The target is an HD/PDEase domain-containing protein from Pseudomonadota, possibly just one domain of it. Its site is a mostly helical surface, bordered by loops, where hydrophobic patches lie among polar and charged side chains.

Target sequence: MGREAALTKGTAAQSIGDKSPRHRSSTQLERTLMPASVFAPLITLASELLPHALEPSDDGAHDLAHLQRVWHNVRTLQAEEGGDVEVLLAAVLLHDCVAVEKNSPLRSQASRLAAEKAANVLAELDWHESKIAAVAHAIEAHSFSANITPLTLEAKLVQDADRLDSLGMLGVARTFYVAGRMGSALYDPLDPEAKARDYDDKRFCLDHFQTKLLHLAKGFQTRAGQRLAQIRHQRLQGFMEQFKEEIGIA

The starting binder is a nanobody (VHH): QVQLVESGGGMVQPGGSLRLSCAASGFTFSDYSMSWVRRAPGKGPEWVSVISYDGGLTSYADSVEGRFTISRDNAKNTLYLQMNSLKPEDTALYYCARFDITLGEYKRYWGQGTQVTVSS

Predicted structure:
């Protein structure tokens, strides 16, 4: 399975799958699978930053799709809340530029290192020192689980936008995708709602909804973020209701 | 007063190796992430690598990944860069850097640099 198009090292690299000899001579632009136009209206800035956005991996197309969705979320939030659009784009594009595993004890270190890497990249592009600081803070504070308080509007918007990617139908899809990779069952046929047992979301995908997903809409930083989180939470609740009907317990 | 002193540069043939050192003083070294930055002739600064305060996490620019290794010895207040498989495009003045990022403020501290020259 794992069939994302793969980057290769013997062909000067990036992410992508079938091994056609058409591998381009390596350039930074060729390593991004997503054109900068996806990040309109700031296409020129996106083209400058995308080469730095992700560490090389075989799964780069999925990582770039995440950046696009977080950008879409932040633009929706920014339409209501304001914020410096250049700071927001830079923070979105660079927030994952240092990779660690999910739930790693190194998560806060990764956010700090990503902020430092981003600050260096922006300094290379001659950004004003105050904007560099704003981007770095937004990146450092972007992960809700790292527990670093976002203190600027832009940091709050980026945190909310990133968290929205885990809610609603995207949260559902990601949960089942991960469970499939782990070999988890969809639910416990003997006790789908875990009424007579402890939750075990490593074994049963449906348990994860109760232990995590139904709680994700809490603690959003902005009014627009809280509103969109509730909409996505309601979609998740609707999915759960329909799923239970289809498996015969509701 | 923050002081960073780089050393270990020199001339080397393509494919060769060098190890750079950076002696840090004037601050609690083990509290800070550290970086290497380089400046090639006629070009602006280019970030090379960063290491977390305890050495547990590192990251590299694409151009050096797999060839360079950043490390630190907090007992000696020293940052290192092991450079292997050197190429002519690695020719640059290499700086050890500390960045302070706080709300509303971004400061950089670097030393005087050490020259690395890769030529046949």
């Amino acid at each position: 399975m794992g069939r994302e198009a793969a980057l290769t090292k013997g062909t000067a690299a990036q992410s992508i799958g079938d091994k056609s000899p058409r591998h381009r001579s390596s350039t930074q632009l060729e390593r991004t699978l997503m054109p900068a136009s996806v990040f309109a209206p700031l296409i020129t800035l996106a083209s400058e930053l995308l080469p730095h956005a992700l560490e090389p991996s075989d799964d780069g197309a999925h990582d770039l799709a995440h950046l696009q969705r977080v950008w879409h979320n932040v633009r929706t939030l920014q339409a209501e809340e304001g914020g410096d659009v250049e700071v927001l784009l830079a923070a979105v594009l660079l927030h994952d530029c240092v990779a660690v595993e999910k739930n790693s004890p190194l998560r806060s270190q990764a956010s700090r290192l990503a902020a430092e890497k981003a600050a260096n990249v922006l300094a290379e592009l001659d950004w004003h020192e105050s904007k560099i600081a704003a981007v770095a803070h937004a990146i450092e504070a972007h992960s809700f689980s790292a527990n670093i308080t976002p203190l600027t509007l832009e940091a709050k918007l980026v945190q909310d936008a990133d968290r929205l990617d885990s809610l609603g139908m995207l949260g559902v899809a990601r949960t089942f995708y991960v469970a499939g990779r782990m070999g988890s069952a969809l639910y416990d046929p003997l006790d789908p709602e875990a009424k007579a047992r402890d939750y075990d979301d490593k074994r049963f995908c449906l348990d994860h909804f109760q232990t995590k997903l139904l709680h994700l809409a809490k603690g959003f930083q902005t009014r627009a973020g809280q509103r969109l989180a509730q909409i996505r939470h309601q979609r998740l609740q609707g999915f759960m209701e329909q799923f239970k009907e289809e498996i015969g317990i509701a | 007063q923050v002081q960073l002193v780089e050393s270990g540069g020199g001339m080397v043939q393509p494919g060769g190796s060098l190890r750079l050192s950076c002696a840090a003083s004037g601050f609690t070294f083990s509290d800070y992430s550290m970086s290497w930055v380089r400046r090639a002739p006629g070009k602006g600064p280019e970030w090379v690598s960063v290491i977390s305060y305890d050495g547990g996490l590192t990251s590299y620019a694409d151009s050096v990944e797999g060839r360079f290794t950043i490390s630190r010895d907090n007992a000696k207040n020293t940052l290192y860069l092991q450079m292997n498989s050197l190429k002519p495009e690695d020719t640059a003045l290499y700086y050890c850097a500390r960045f302070d990022i706080t709300l509303g403020e971004y400061k950089r501290y670097w030393g005087q640099g050490t020259q690395v020259t890769v030529s046949s």

Residues are numbered sequentially along each chain, not by an antibody scheme. No affinity measurements support what follows; structures and outcomes alike are predictions. Each mutant is built on and compared with the baseline, the best design so far.

Q: Binder L103, in CDR3, rests against target H137 and L151. What does L103P do?

A: The mutant is predicted to bind better and becomes the baseline. Proline keeps both partners. Among changes elsewhere, binder S33 gains a hydrogen bond to target E116, while binder D54 loses its bond to target Q109. Replacing leucine may help the loop settle, though the local contacts do not explain the gain.

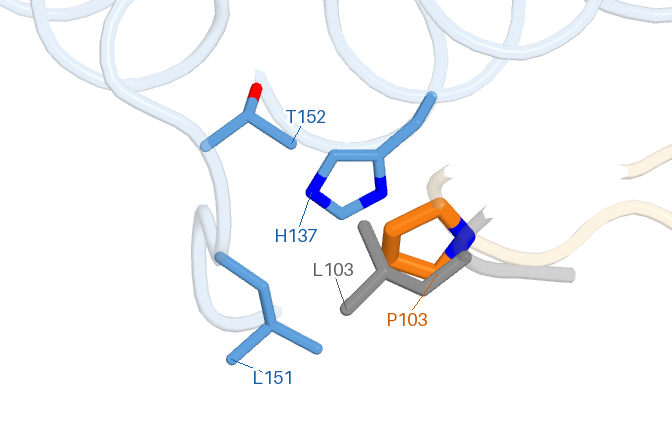
L103P beside target H137, L151 and T152, with the old side chain gray, the new one orange and target residues blue. In every panel, a dashed line is a polar contact in that particular model; the description keeps to bonds found in a majority of the models.

Q: In CDR2, binder V50 touches target L113 and E116. How does V50I fare?

A: It is a better predicted binder, and the swap is carried forward. Isoleucine meets the same residues in a shifted pose, where binder D54 regains its bond to target Q109 and binder L57 loses some packing. The extra methyl group may fill the space beside target L113 more snugly.

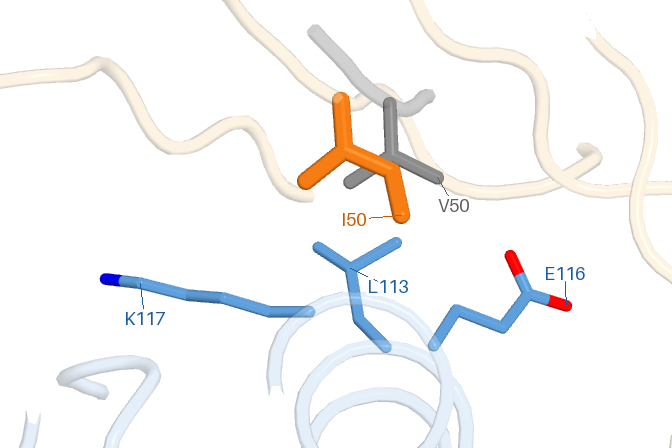
V50I with target L113, E116 and K117.

Q: Binder P103 lies against target H137 and L151. What follows from P103L, now that I50 is in place?

A: The reversal is predicted to be deleterious, so proline stays. Leucine reaches the same partners, but the pose moves, binder S52 loses its hydrogen bond to target Q109, and CDR3 loses contact with target A115 and A133. Leucine's cost seems to lie in how the rest of the binder sits.

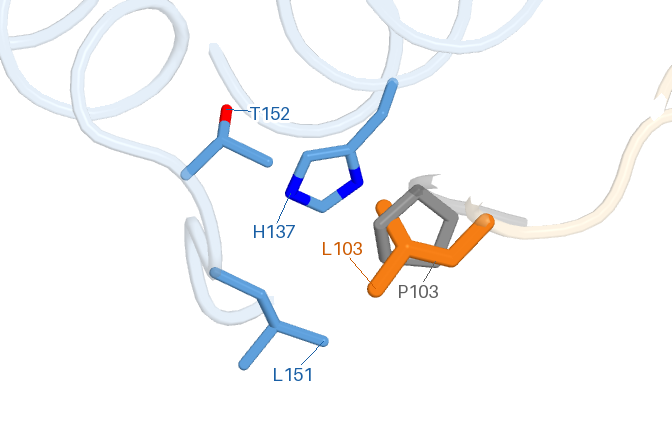
P103L with target H137, L151 and T152.

Q: Binder S33, in CDR1, hydrogen-bonds to target E116. What is the effect of S33Y?

A: This mutant is less likely to bind, by the model. Tyrosine bonds to the backbone of target Q109 and lies against target R112, L113 and E116, but the hydrogen bond to E116 is gone. The added contacts probably cannot repay that loss and the shift needed to house a ring.

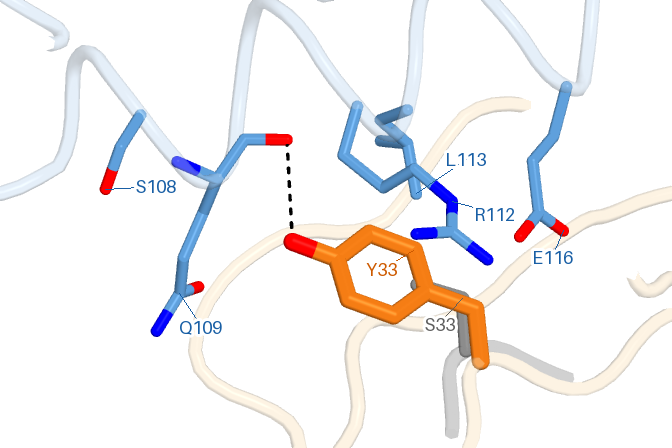
S33Y among target Q109, R112, L113 and E116.

Q: Binder I101, in CDR3, nestles against target A115, E116 and A136. How does I101V compare?

A: The swap is predicted to be neutral, and the baseline keeps isoleucine. Valine retains only target A136, and binder Y106 slips off target A133. The lost contacts apparently contribute little.

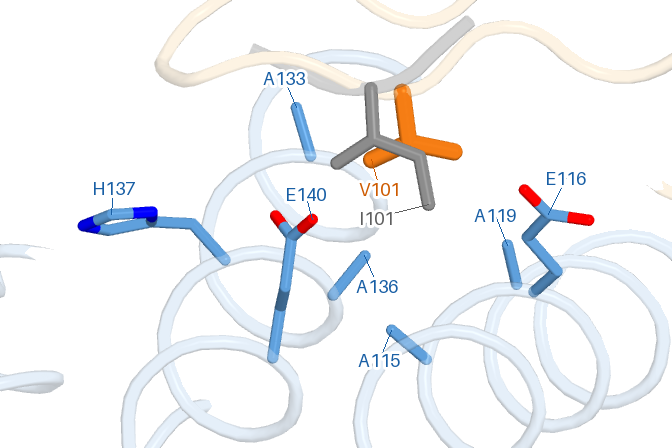
I101V near target A115, E116 and A136.

Q: The ring of binder F99, in CDR3, leans on target E116 and N120. What happens with F99K?

A: The mutant is predicted to bind far worse, and the model cannot place it reliably on the target. Although lysine might seem a match for target E116, confining its charge in the interface may cost more than pairing could return.

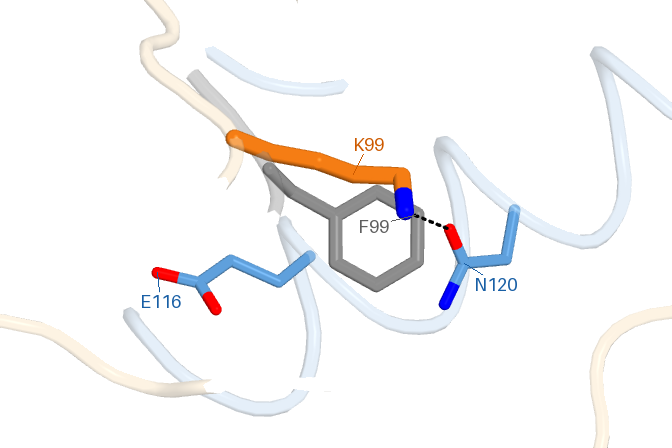
F99K with target E116 and N120.

Q: Binder I51, in CDR2, only grazes target L113. What comes of I51L?

A: Predicted binding is about the same, and I51 stays. The pose shifts, but leucine is just as marginal a contact, which suggests this side chain has little role in recognition.

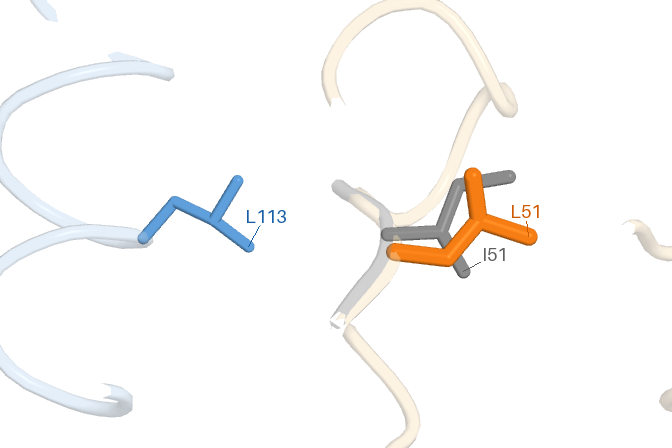
I51L beside target L113.

Q: Binder S33 bonds to target E116, while binder S52, in CDR2, bonds to target Q109 and touches L113. What do S33R and S52K do together?

A: They make a far poorer predicted binder, with no dependable pose. Long, charged side chains may crowd places where serines fit closely, but this pair alone cannot show which swap is responsible.

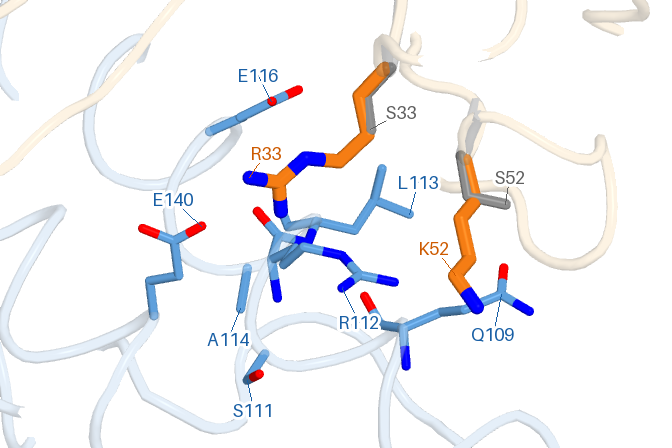
S33R and S52K laid onto the baseline's pose, near target Q109, R112, L113 and E116.

Q: Binder I50 contacts target L113 and E116, and binder Y106, in CDR3, covers target I132 and A133. How does I50K with Y106M turn out?

A: By the model, this mutant is far less likely to bind, and no trustworthy complex emerges. Lysine puts charge beside a hydrophobic patch, and methionine gives up a broad aromatic face. Either or both could be to blame.

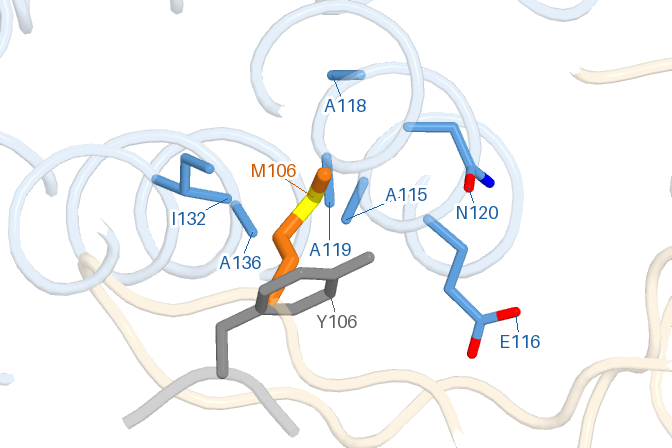
Y106M laid onto the baseline's pose, near target A119, N120, I132 and A136.

Q: Binder S33 has target E116 as its hydrogen-bond partner. What does S33R do alone?

A: It is predicted to be strongly deleterious, and the binder's placement is uncertain. Arginine thus does great harm even without S52K. As with tyrosine, bulk is a likely problem, and nearby target R112 may add charge repulsion.

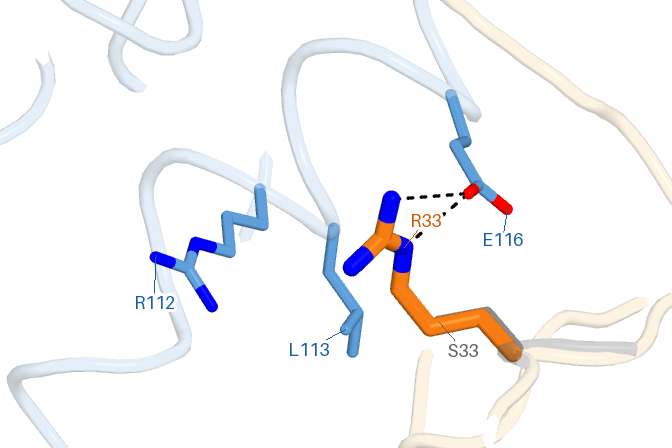
S33R with target R112, L113 and E116.

Q: Binder S33 bonds to target E116, and binder F99 rests on target E116 and N120. What results from combining S33N and F99N?

A: The mutant is more likely to bind, by the model, and both swaps enter the baseline. Binder N33 keeps the bond to target E116 and adds packing against it and L113. Binder N99 and S35 now hydrogen-bond to target N120, and binder I50 reaches target K117, though binder I101 leaves target A115. Compact, neutral amides seem to suit this polar stretch, but neither swap can be credited separately.

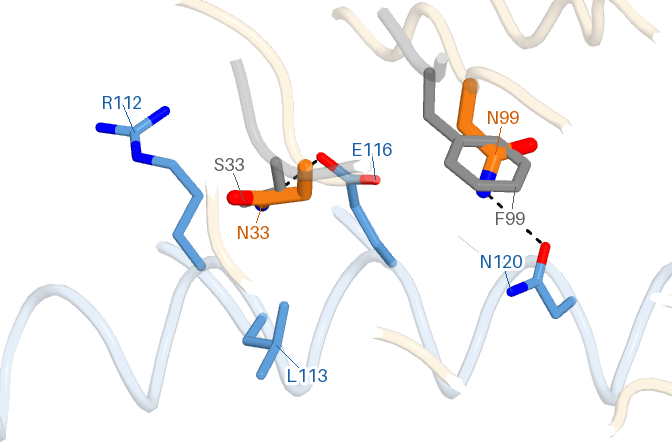
S33N and F99N with target R112, L113, E116 and N120.

Q: In this baseline, binder P103 touches target H137. What does P103N change?

A: The mutant is about as likely to bind, by the model, and proline is retained. Asparagine finds no lasting partner, while binder I101 regains target A115. Neither proline's rigidity nor its contact appears essential here, so its earlier advantage may have come from removing leucine.

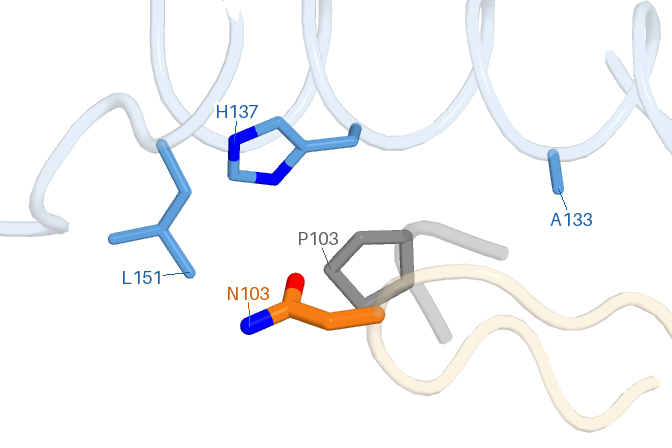
P103N near target A133, H137 and L151.

Q: Binder L57, in CDR2, sits among target V100, L106, Q109 and A110. How does L57Y perform?

A: It is a comparable predicted binder, so leucine remains. Tyrosine hydrogen-bonds to target E55 and contacts V98 and L113, while neighboring CDR2 residues take up target L106. Binder I50 loses some packing, however, and binder Y53 loses its bond to target Q109. The gains and losses plausibly cancel.

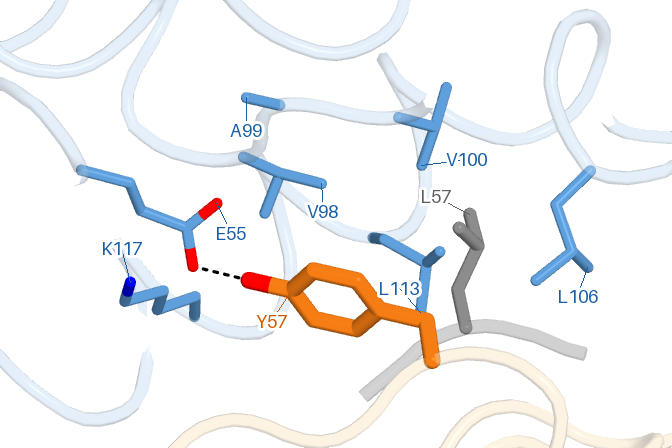
L57Y among target E55, V98, V100, L106 and L113.

Q: Binder N99 bonds to target N120, and binder Y106 lies over target A119, I132 and A133. What about N99R with Y106W?

A: This mutant is predicted to bind worse. Arginine still bonds to target N120, tryptophan bonds to target E129, and binder R108 forms a salt bridge with that glutamate. Yet binder I101 leaves target A136, and binder P103 leaves target H137. The larger side chains may displace CDR3, or the charge at binder position 99 may be costly; their effects cannot be separated.

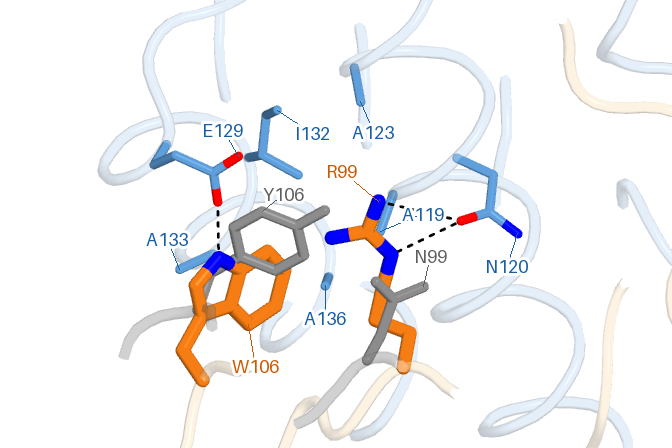
N99R and Y106W with target A119, N120, E129, I132, A133 and A136.

Q: The amide of binder N99 hydrogen-bonds to target N120. Where does N99K lead?

A: The result is a much poorer predicted binder. Lysine both bonds to and lies against target N120, while binder I50 loses target K117. These contacts hardly explain so large a drop. As with F99K, stripping water from a charged group is a plausible cost.

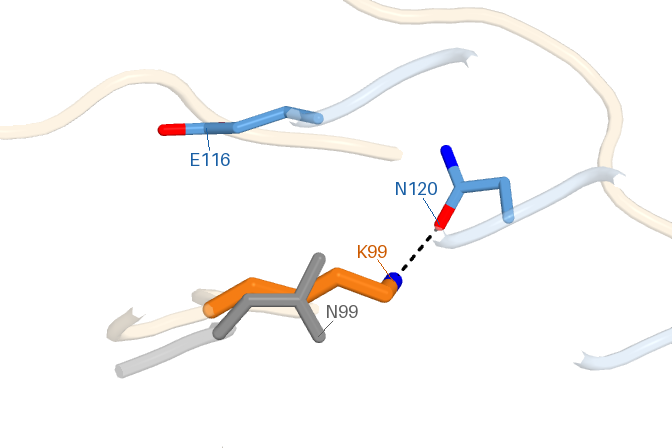
N99K with target E116 and N120.

Q: Starting again from binder N99 and its bond to target N120, what does N99G do?

A: The swap is predicted to be neutral, and the baseline stands. Glycine merely brushes target E116, and binder Y106 picks up a hydrogen bond to target N120. The asparagine appears dispensable, perhaps because the tyrosine compensates.

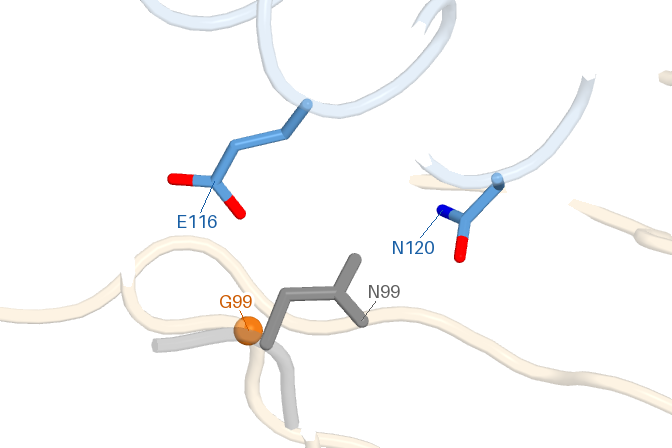
N99G with target E116 and N120.

Q: Binder Y53, in CDR2, lies against target Q109 and hydrogen-bonds to it. How does Y53N fare?

A: It is predicted to bind about equally well and is not adopted. Asparagine scarcely reaches target Q109, and binder I50 loses target K117. Binder S52 and D54 still engage the glutamine, which may make the tyrosine redundant.

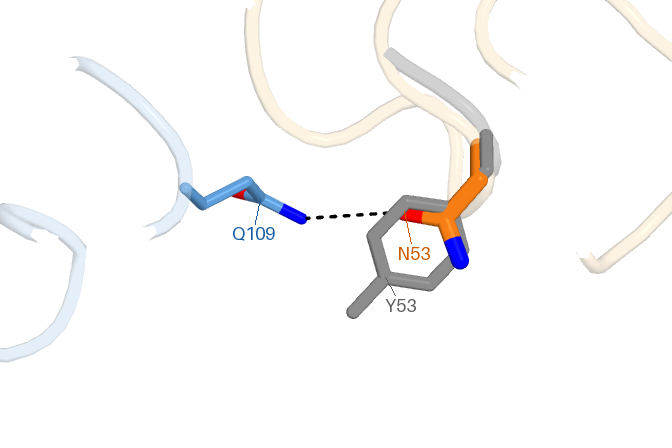
Y53N beside target Q109.

The best design overall carries S33N, V50I, F99N and L103P. It is predicted to bind far better than the start, and its interface is modelled with confidence.

Final sequence: QVQLVESGGGMVQPGGSLRLSCAASGFTFSDYNMSWVRRAPGKGPEWVSIISYDGGLTSYADSVEGRFTISRDNAKNTLYLQMNSLKPEDTALYYCARNDITPGEYKRYWGQGTQVTVSS

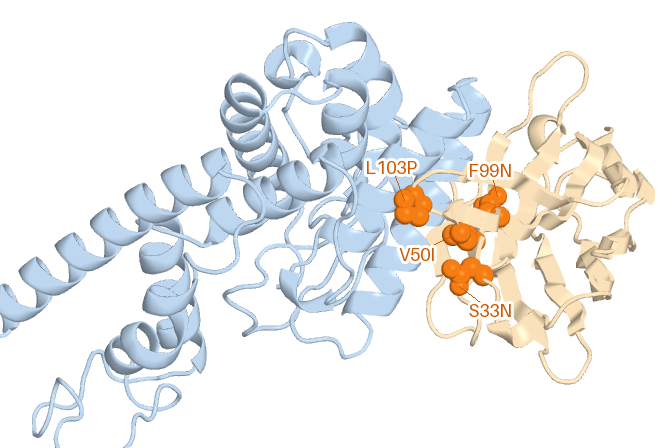
The final complex, with the target pale blue, the binder pale orange and the side chains that differ from the start as orange spheres.

Against this target, the predictions favor compact, uncharged side chains facing the helix that bears L113, E116 and N120. Binder position 33 does best with a small hydrogen-bond partner for target E116. Asparagine at both 33 and 99 is the favored pairing, although glycine serves about as well at 99. Around them, binder S35 bonds to target N120, binder S52, Y53 and D54 to target Q109, and binder S59 to target E55 and K117.

Larger, mostly hydrophobic side chains supply the packing. Isoleucine is preferred to valine at binder position 50, against target L113. Binder W47, in the framework, rests on target K117 and N120, and binder Y106 covers target A119, I132 and A133, though neither is tested alone. The binder tolerates leucine at 51, asparagine at 53, tyrosine at 57 and valine at 101, and position 103 accepts proline or asparagine.

The predictions argue against bulky residues at binder position 33, lysine at 99 and leucine at 103. Every mutant that adds lysine or arginine is a poorer predicted binder, although for lysine at 50 or 52 and arginine at 99 the evidence comes only from paired swaps. A nearby target glutamate is not reason enough to add positive charge.